Side-chain changes in a minibinder to a deazaflavin-dependent oxidoreductase

The target is a nitroreductase family deazaflavin-dependent oxidoreductase from Actinomycetes.

Target sequence: MKVIERPAPPTGVLRWLARLPIHLFRARLGWMFGTRVMLLTHTGRVSGRERRVVIEIVNHDDLRSGHIICCSGFGEKADWYKNVLRTPEVTVQVGTRAMRATATPLSADEGAEAMARYAERHPRAARKLARVMGFEVDGSESDFRAVGRERPFVRFTARA

Starting sequence of the 64-residue minibinder: GKSLLYRLMKGLVAVYFYIVYNLYQGNKKIDLDEARSKFEKVLNSDSDDDDVFDDVLDDFPFPF

Predicted starting complex, target first:
Amino acid sequence: MKVIERPAPPTGVLRWLARLPIHLFRARLGWMFGTRVMLLTHTGRVSGRERRVVIEIVNHDDLRSGHIICCSGFGEKADWYKNVLRTPEVTVQVGTRAMRATATPLSADEGAEAMARYAERHPRAARKLARVMGFEVDGSESDFRAVGRERPFVRFTARA
Amino acid sequence: GKSLLYRLMKGLVAVYFYIVYNLYQGNKKIDLDEARSKFEKVLNSDSDDDDVFDDVLDDFPFPF
């Protein structure tokens, strides 16, 4: 795989647009997104206040497995990623259903497996996601596994 | 099948993902004909639940 220049994090109007789904989820309109994205409610590690972000579900067609897997595209610097490492007790909402969950970071090998499985089921999406994250892949399993090692993945499981 | 309102809302979501993805990639010009095409593909779907919607979204991942 080749490392390529990736777009900067969104600012201004694009950031506003990227955060619009938060309002739709809170208005019980999350069904519009199917299982493609979820609303994550997490705790700010400095402020202690609730924070909200909408992130893509990598295993969106395999949620009957009992867990949700997400990738931190901006890596370990992403605030939501750092926050769930500090306070893994979160709430996730898919469609109109919210659940209390525990966030567990995946190892590099588990991330490689998650990315490879995503690419098997959704090869166009996986290639485009890799490019957004700063990687050009040749389409092989080994390249997708390399991408999965380079970006952190998090598993969310239901909490009683 | 799916109601007109349901299909309309899913079509608008497909356009939303298209726009956000392209703006994130630095494309300052949004191709309105392509946006209309994606919307109509989802709106006019006779297929199984959400299969067309999911296929369209595979071109526009949400990486945030």
């Amino acid at each position: 795989m080749k490392v390529i220049e990736r777009p900067a994090p969104p600012t201004g109007v694009l950031r506003w647009l990227a955060r619009l789904p938060i309002h739709l989820f809170r208005a019980r309109l999350g069904w519009m997104f199917g299982t493609r994205v979820m609303l994550l409610t997490h705790t700010g590690r400095v402020s202690g206040r609730e924070r909200r972000v909408v992130i893509e579900i990598v295993n969106h067609d395999d949620l009957r497995s009992g867990h949700i897997i997400c990738c931190s595209g901006f890596g370990e610097k992403a605030d939501w990623y750092k926050n769930v490492l500090r306070t893994p007790e979160v709430t996730v909402q898919v469609g109109t259903r919210a659940m209390r969950a525990t966030a567990t970071p995946l190892s590099a090998d588990e991330g490689a497996e998650a990315m490879a499985r995503y690419a098997e089921r959704h090869p166009r999406a996986a290639r485009k996601l890799a490019r957004v994250m700063g990687f050009e892949v040749d389409g092989s399993e080994s390249d997708f596994r390399a991408v999965g090692r380079e970006r952190p993945f998090v598993r969310f499981t239901a909490r009683a | 099948g799916k109601s007109l309102l349901y299909r309309l809302m899913k079509g608008l979501v497909a356009v939303y993902f298209y726009i956000v993805y392209n703006l994130y990639q630095g494309n300052k010009k949004i191709d309105l004909d392509e946006a209309r095409s994606k919307f109509e593909k989802v709106l006019n779907s006779d297929s199984d639940d959400d299969d067309v919607f999911d296929d369209v979204l595979d071109d526009f991942p949400f990486p945030f």

All structures and effects on binding here are computed estimates, presumably reasonable but not measured.

Introduced into the starting binder, Phe62→Tyr is predicted to be neutral for binding. In the binder's C-terminal loop, Phe62 rests against the target's Ala18, Val37 and Val54. Tyrosine keeps both valine contacts and hydrogen-bonds to the Ala18 backbone, without evident benefit. The starting design remains the incumbent, the best so far, on which the next candidate is built.

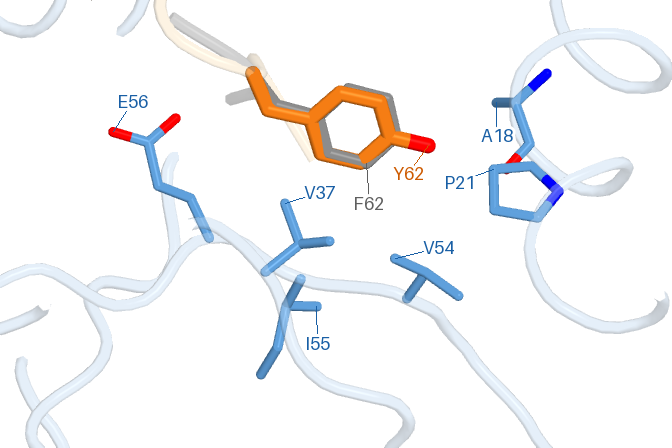
Phe62→Tyr near the target's Ala18, Val37 and Val54, with the old side chain gray, the new one orange and target residues blue. In every panel, a dashed line is a polar contact in that particular model; only those that persist from model to model count as bonds in the text.

Swapped into the incumbent together, Val20→Lys, Asp58→Tyr and Phe62→Asn are predicted to impair binding severely. No reliable pose emerges. Asp58, in the binder's third helix, normally forms a salt bridge with the target's Arg36 and a hydrogen bond with His122. This candidate removes that charge, gives up the ring at 62 and puts a charge near the target's Leu14 and Leu17, so the cause cannot be singled out.

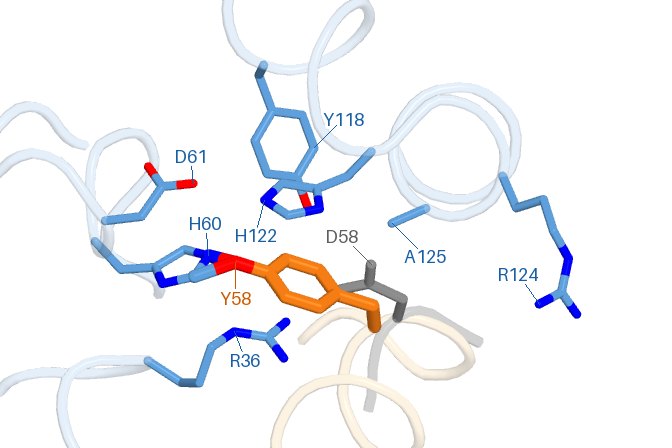
Asp58→Tyr, with the target's Arg36, His122 and Arg124.

The computed outcome of Leu23→His, Asp58→His and Phe62→Lys is a large loss of binding. The binder's placement is again uncertain. Leu23, on its first helix, ordinarily lies against the target's Leu14. Polar groups at two hydrophobic contacts and the missing acid at 58 could each contribute.

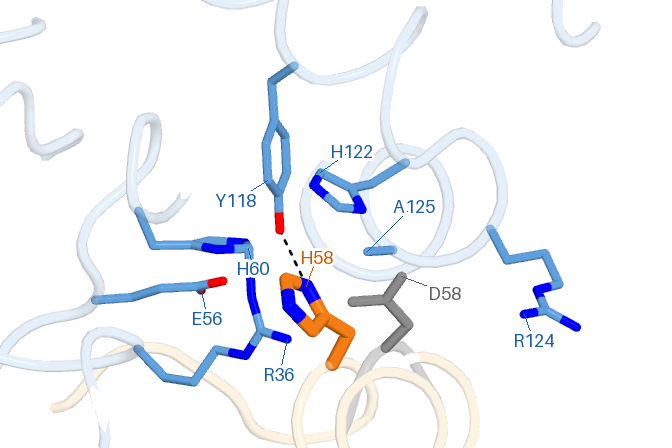
Asp58→His, with the target's Arg36, His60 and His122.

Introduced together, Leu5→Arg, Met9→Gly and Tyr16→His are a predicted improvement for binding. All lie in the binder's first helix. Arg5 reaches the target's Trp31, where leucine made no steady contact, while Gly9 gives up most of methionine's packing on Trp31 and Met32. His16 preserves tyrosine's hydrogen bond to the target's Leu17 backbone and leans on Leu20 in place of Pro21. No one change can be credited, and all three pass into the new incumbent.

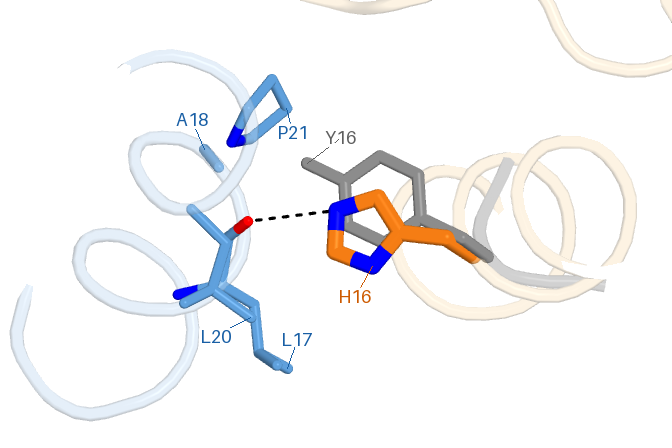
Tyr16→His, with the target's Leu17, Leu20 and Pro21.

Swapped into this new incumbent, Phe62→Tyr does not appreciably alter predicted binding. The ring still meets the target's Ala18 and Val37, adding a hydrogen bond to the Ala18 backbone but leaving Val54. The site seems to accept either aromatic residue, and phenylalanine stays.

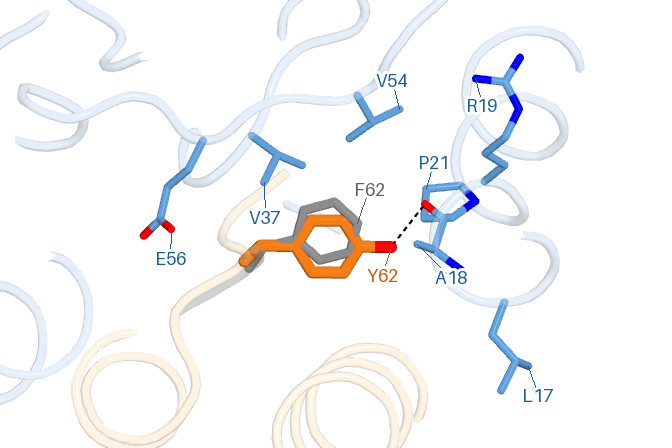
Phe62→Tyr, with the target's Ala18, Val37 and Glu56.

The outcome of Leu23→Glu is a large predicted loss of binding. Leucine packs against the target's Leu14, whereas glutamate scarcely reaches it. Farther away, the binder's Phe53 loses the target's Phe33, and its Phe62 loses Ala18 and a backbone hydrogen bond to Glu56. A carboxylate is costly to shield from water and probably suits this nonpolar patch poorly.

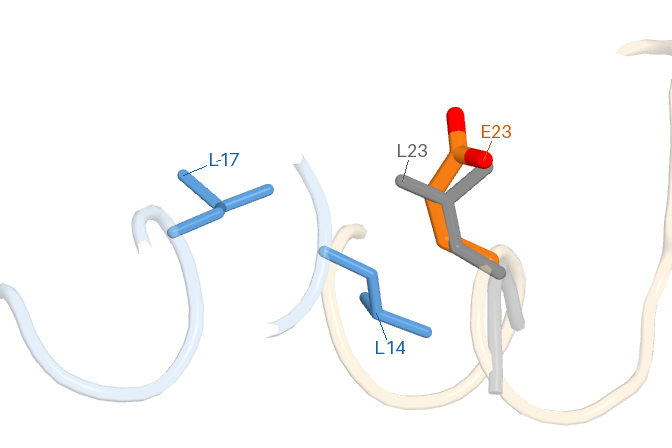
Leu23→Glu, with the target's Leu14 and Leu17.

Introduced together, Lys10→Ile, Asp58→Trp and Pro61→Tyr are a major setback for predicted binding. In the incumbent, Lys10 lies on the target's Met32, Asp58 pairs with Arg36, and Pro61 rests on Lys128. The candidate has no dependable pose, so it is unclear whether the lost charges or the two bulky rings matter more.

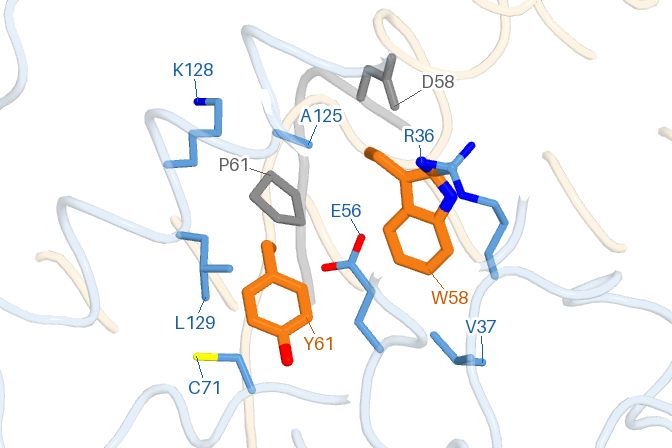
Asp58→Trp and Pro61→Tyr, with the target's Arg36, Ala125 and Lys128.

Swapped into the incumbent, Arg5→Ile, Gln25→Leu and Asp58→Trp sharply impair modelled binding. Ile5 still touches the target's Trp31, and Leu25 finds Pro7, where glutamine only grazed Val132. Trp58 lies against the target's Arg36, His60, Tyr118 and His122 but lacks aspartate's polar bonds, and the binder's Asp54 also loses its salt bridge to Arg36. Leaving that arginine without these partners is a plausible cause, though it is not tested separately.

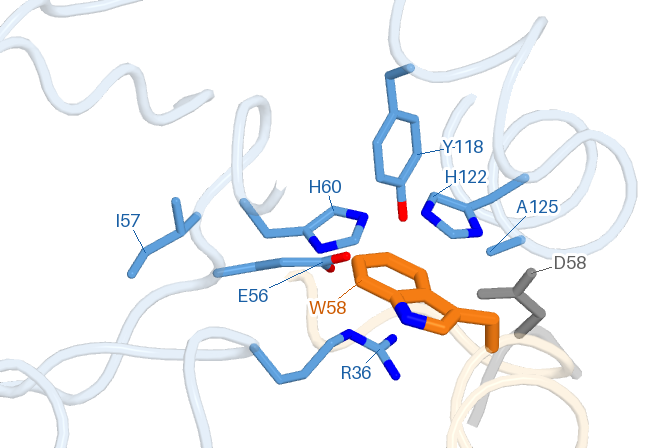
Asp58→Trp, with the target's Arg36, His60, Tyr118 and His122.

The predicted outcome of Tyr6→Glu, Leu23→Asp and Asp58→Glu is a steep loss of binding. No convincing arrangement is found. Acids replace the side chains that cover the target's Trp31 and Leu14. Since glutamate at 23 is damaging by itself, aspartate there is suspect, and the result says little about lengthening the acid at 58.

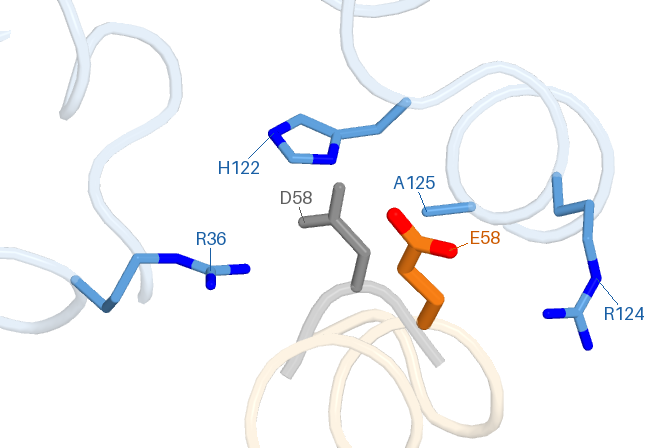
Asp58→Glu, with the target's Arg36, His122 and Arg124.

Introduced together, His16→Ser, Leu23→Phe and Phe64→Tyr are predicted to be a severe setback for binding. Serine shortens the side chain lying on the target's Leu17 and Leu20, phenylalanine enlarges the one on Leu14, and tyrosine adds a hydroxyl to the terminal ring on Phe74. Without a trustworthy pose, the contacts cannot explain the result.

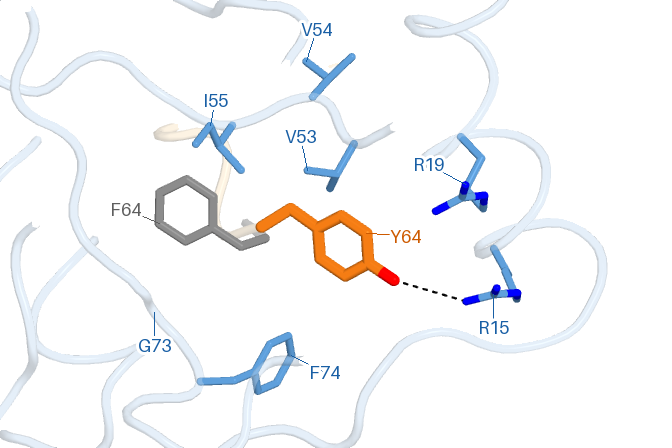
Phe64→Tyr, with the target's Val54, Gly73 and Phe74.

Swapped into the incumbent, Asp59→Tyr is expected to impair binding. This third-helix aspartate forms salt bridges with the target's Arg124 and Lys128. Tyrosine instead settles against Glu56, Leu129 and Val132, the binder shifts, and its Asp58 abandons the target's Arg36 and His122 for Lys128. The acid at 59 appears to help hold the helix in register, and the change is dropped.

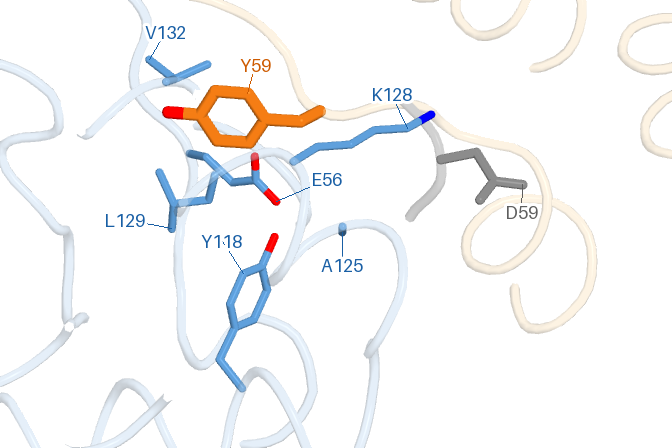
Asp59→Tyr, with the old binder laid onto the new pose and the target's Glu56, Lys128, Leu129 and Val132 drawn.

The outcome of Lys10→Arg is no real change in computed binding. Both long, basic side chains lie along the target's Met32, and arginine also hydrogen-bonds to the backbone of Trp31 and Met32. Such bonds may do little more than replace those made to water. Lysine is retained.

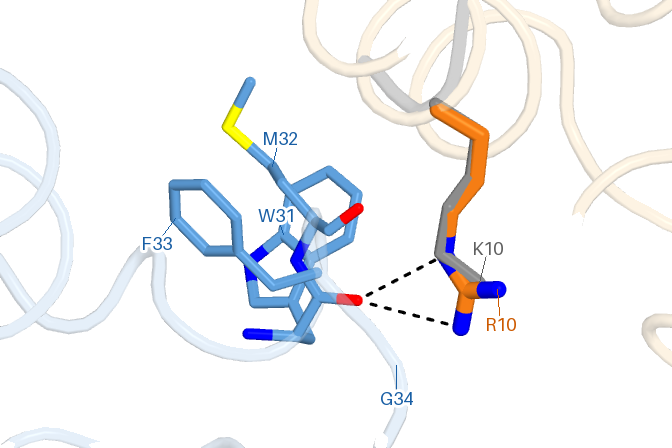
Lys10→Arg, with the target's Trp31 and Met32.

Introduced into the binder's first helix, Tyr21→Trp is a predicted improvement for binding. Tyrosine contacts the target's Lys128, while the broader indole covers both Lys128 and Val132, taking over the latter from the binder's Tyr24. The binder's Val20 also gains the target's Ala18, and its Asp54 hydrogen-bonds to His60. A larger ring plausibly fits the nonpolar surface formed by the lysine's carbon chain and the valine. This candidate becomes the incumbent.

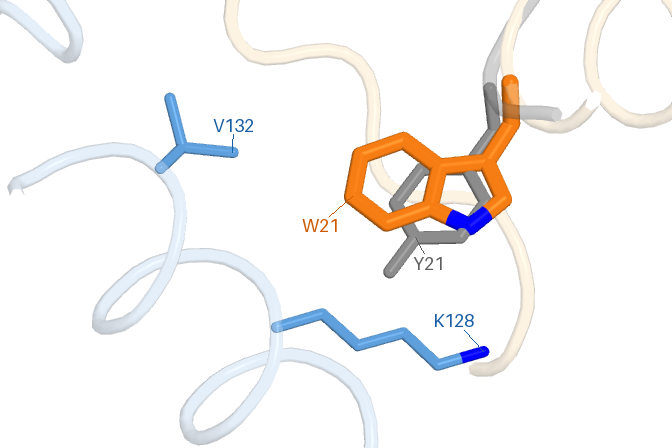
Tyr21→Trp, with the target's Lys128 and Val132.

Swapped into this incumbent, Asp59→Glu leaves predicted binding about the same. Glutamate preserves the salt bridge to the target's Arg124 and the backbone hydrogen bond to Lys128. Set beside the tyrosine result, this suggests that charge matters more here than exact length. Aspartate stays.

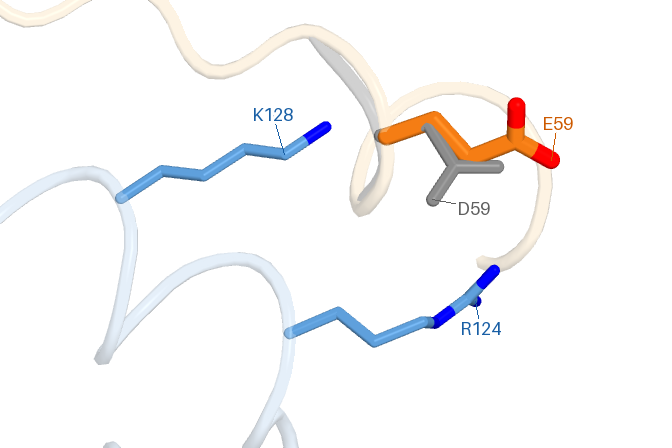
Asp59→Glu, with the target's Arg124 and Lys128.

The modelled outcome of His16→Tyr, Trp21→Tyr and Pro61→Phe is a large loss of binding. Tyr16 keeps the hydrogen bond to the target's Leu17 backbone and adds one to Ala18, but leaves Leu20. Tyr21 relinquishes Val132, and Phe61 extends beyond Lys128 to Glu56 and Leu129. Undoing the favorable tryptophan probably explains part of the loss, but the other shares cannot be separated here.

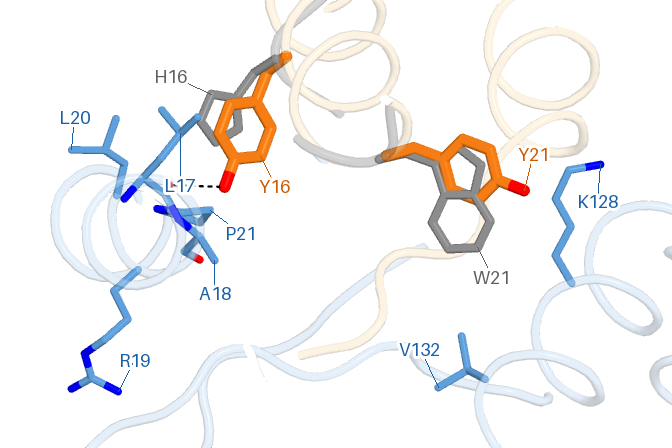
His16→Tyr and Trp21→Tyr, with the target's Leu17, Ala18, Lys128 and Val132.

Introduced at the binder's C-terminus, Phe64→Ile is a setback for predicted binding. Phenylalanine spans the target's Pro10, Ala18 and Phe74, while isoleucine keeps Pro10 and Phe74 but misses Ala18. Both are hydrophobic, so the ring's reach and flat shape are the likely advantage, and it is kept.

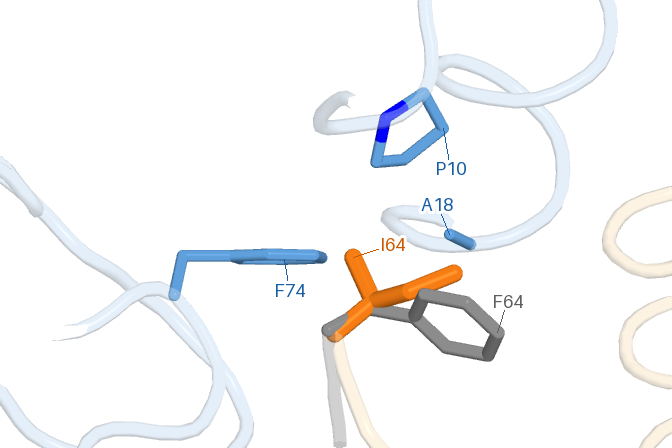
Phe64→Ile, with the target's Pro10, Ala18 and Phe74.

Swapped into the incumbent, Asp50→Leu, Phe53→Asn and Leu57→Met greatly impair computed binding. Position 50, in a binder loop, has little contact either way, and Met57 stays on the target's Arg36 as leucine does. Asn53, however, loses phenylalanine's contact with the target's Phe33, and the neighboring binder Asp54 releases Arg36. The missing ring is a reasonable suspect, although no candidate isolates it.

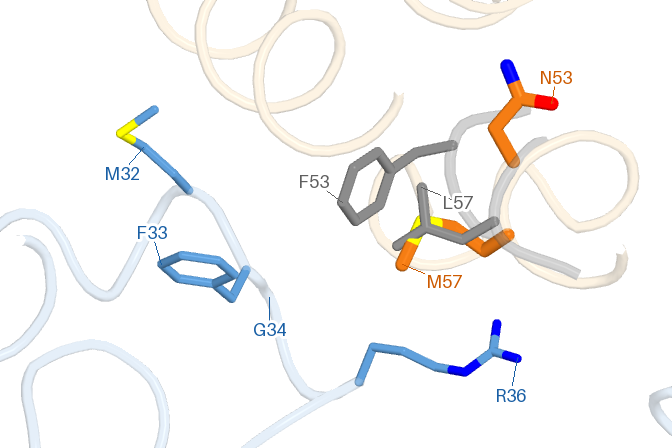
Leu57→Met and Phe53→Asn, with the target's Phe33 and Arg36.

The outcome of Asp58→Met is a predicted loss of binding. Methionine lies against the target's Arg36, His60, Tyr118 and His122, but forms neither the salt bridge to Arg36 nor the hydrogen bond to His122. The binder's Asp55 also parts from the target's Arg124. Made alone, this change suggests that nonpolar packing cannot replace the carboxylate in so basic a setting.

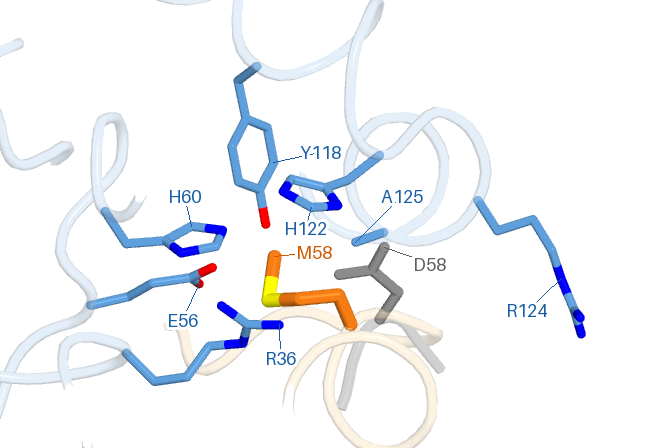
Asp58→Met, with the target's Arg36, His60, Tyr118 and His122.

Introduced by itself, Pro61→Phe is an expected setback for binding. The ring adds the target's Glu56 and Leu129 to proline's contact with Lys128. Yet the binder's Asp59 loses its backbone hydrogen bond to Lys128, and its Phe62 slips off the target's Val37. Proline's compact, rigid shape may position the loop so that its neighbors fit, and it stays.

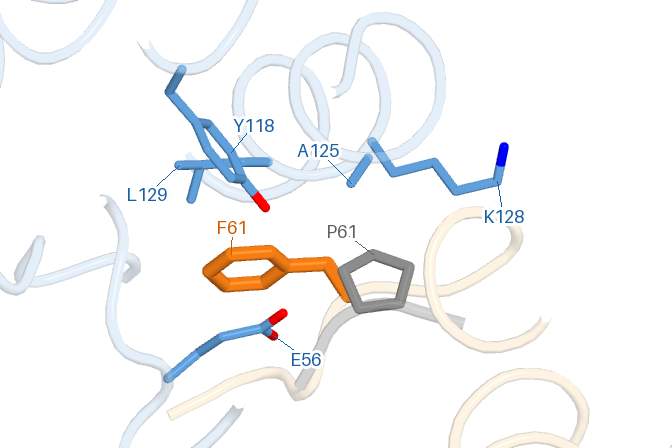
Pro61→Phe, with the target's Glu56, Lys128 and Leu129.

The best design overall carries Leu5→Arg, Met9→Gly, Tyr16→His and Tyr21→Trp. It is predicted to bind better than the starting design, with a confidently modelled interface.

Final sequence: GKSLRYRLGKGLVAVHFYIVWNLYQGNKKIDLDEARSKFEKVLNSDSDDDDVFDDVLDDFPFPF

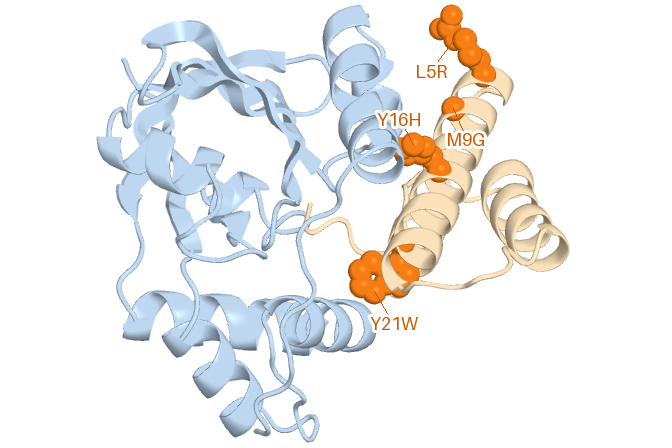
The whole final complex, with the target pale blue, the binder pale orange and the side chains that differ from the start as orange spheres.

For this target, the predictions favor a largely nonpolar face on the binder's first helix. Leu23 covers the target's Leu14, and tryptophan is preferred to tyrosine at 21, over Lys128 and Val132. The binder's Tyr6, Val13, Phe17 and Tyr24 complete this face, though none is tested alone. Arg5, Gly9 and His16 are supported only as a set, and lysine or arginine serves at 10.

On the third helix, they favor acids facing the target's basic residues: aspartate at 58 for Arg36 and His122, and aspartate or glutamate at 59 for Arg124. The binder's Asp54 and Asp55 reinforce this network in the model, while its Phe53 rests on the target's Phe33. In the terminal loop, the preference is for proline at 61, phenylalanine or tyrosine at 62 over the target's Ala18 and Val37, and phenylalanine at 64 against Pro10, Ala18 and Phe74.

The predictions weigh against an acid at 23, uncharged bulk at 58 or 59, phenylalanine at 61 and isoleucine at 64. They offer little reward for an extra hydrogen bond alone, and none for added packing that displaces these salt bridges.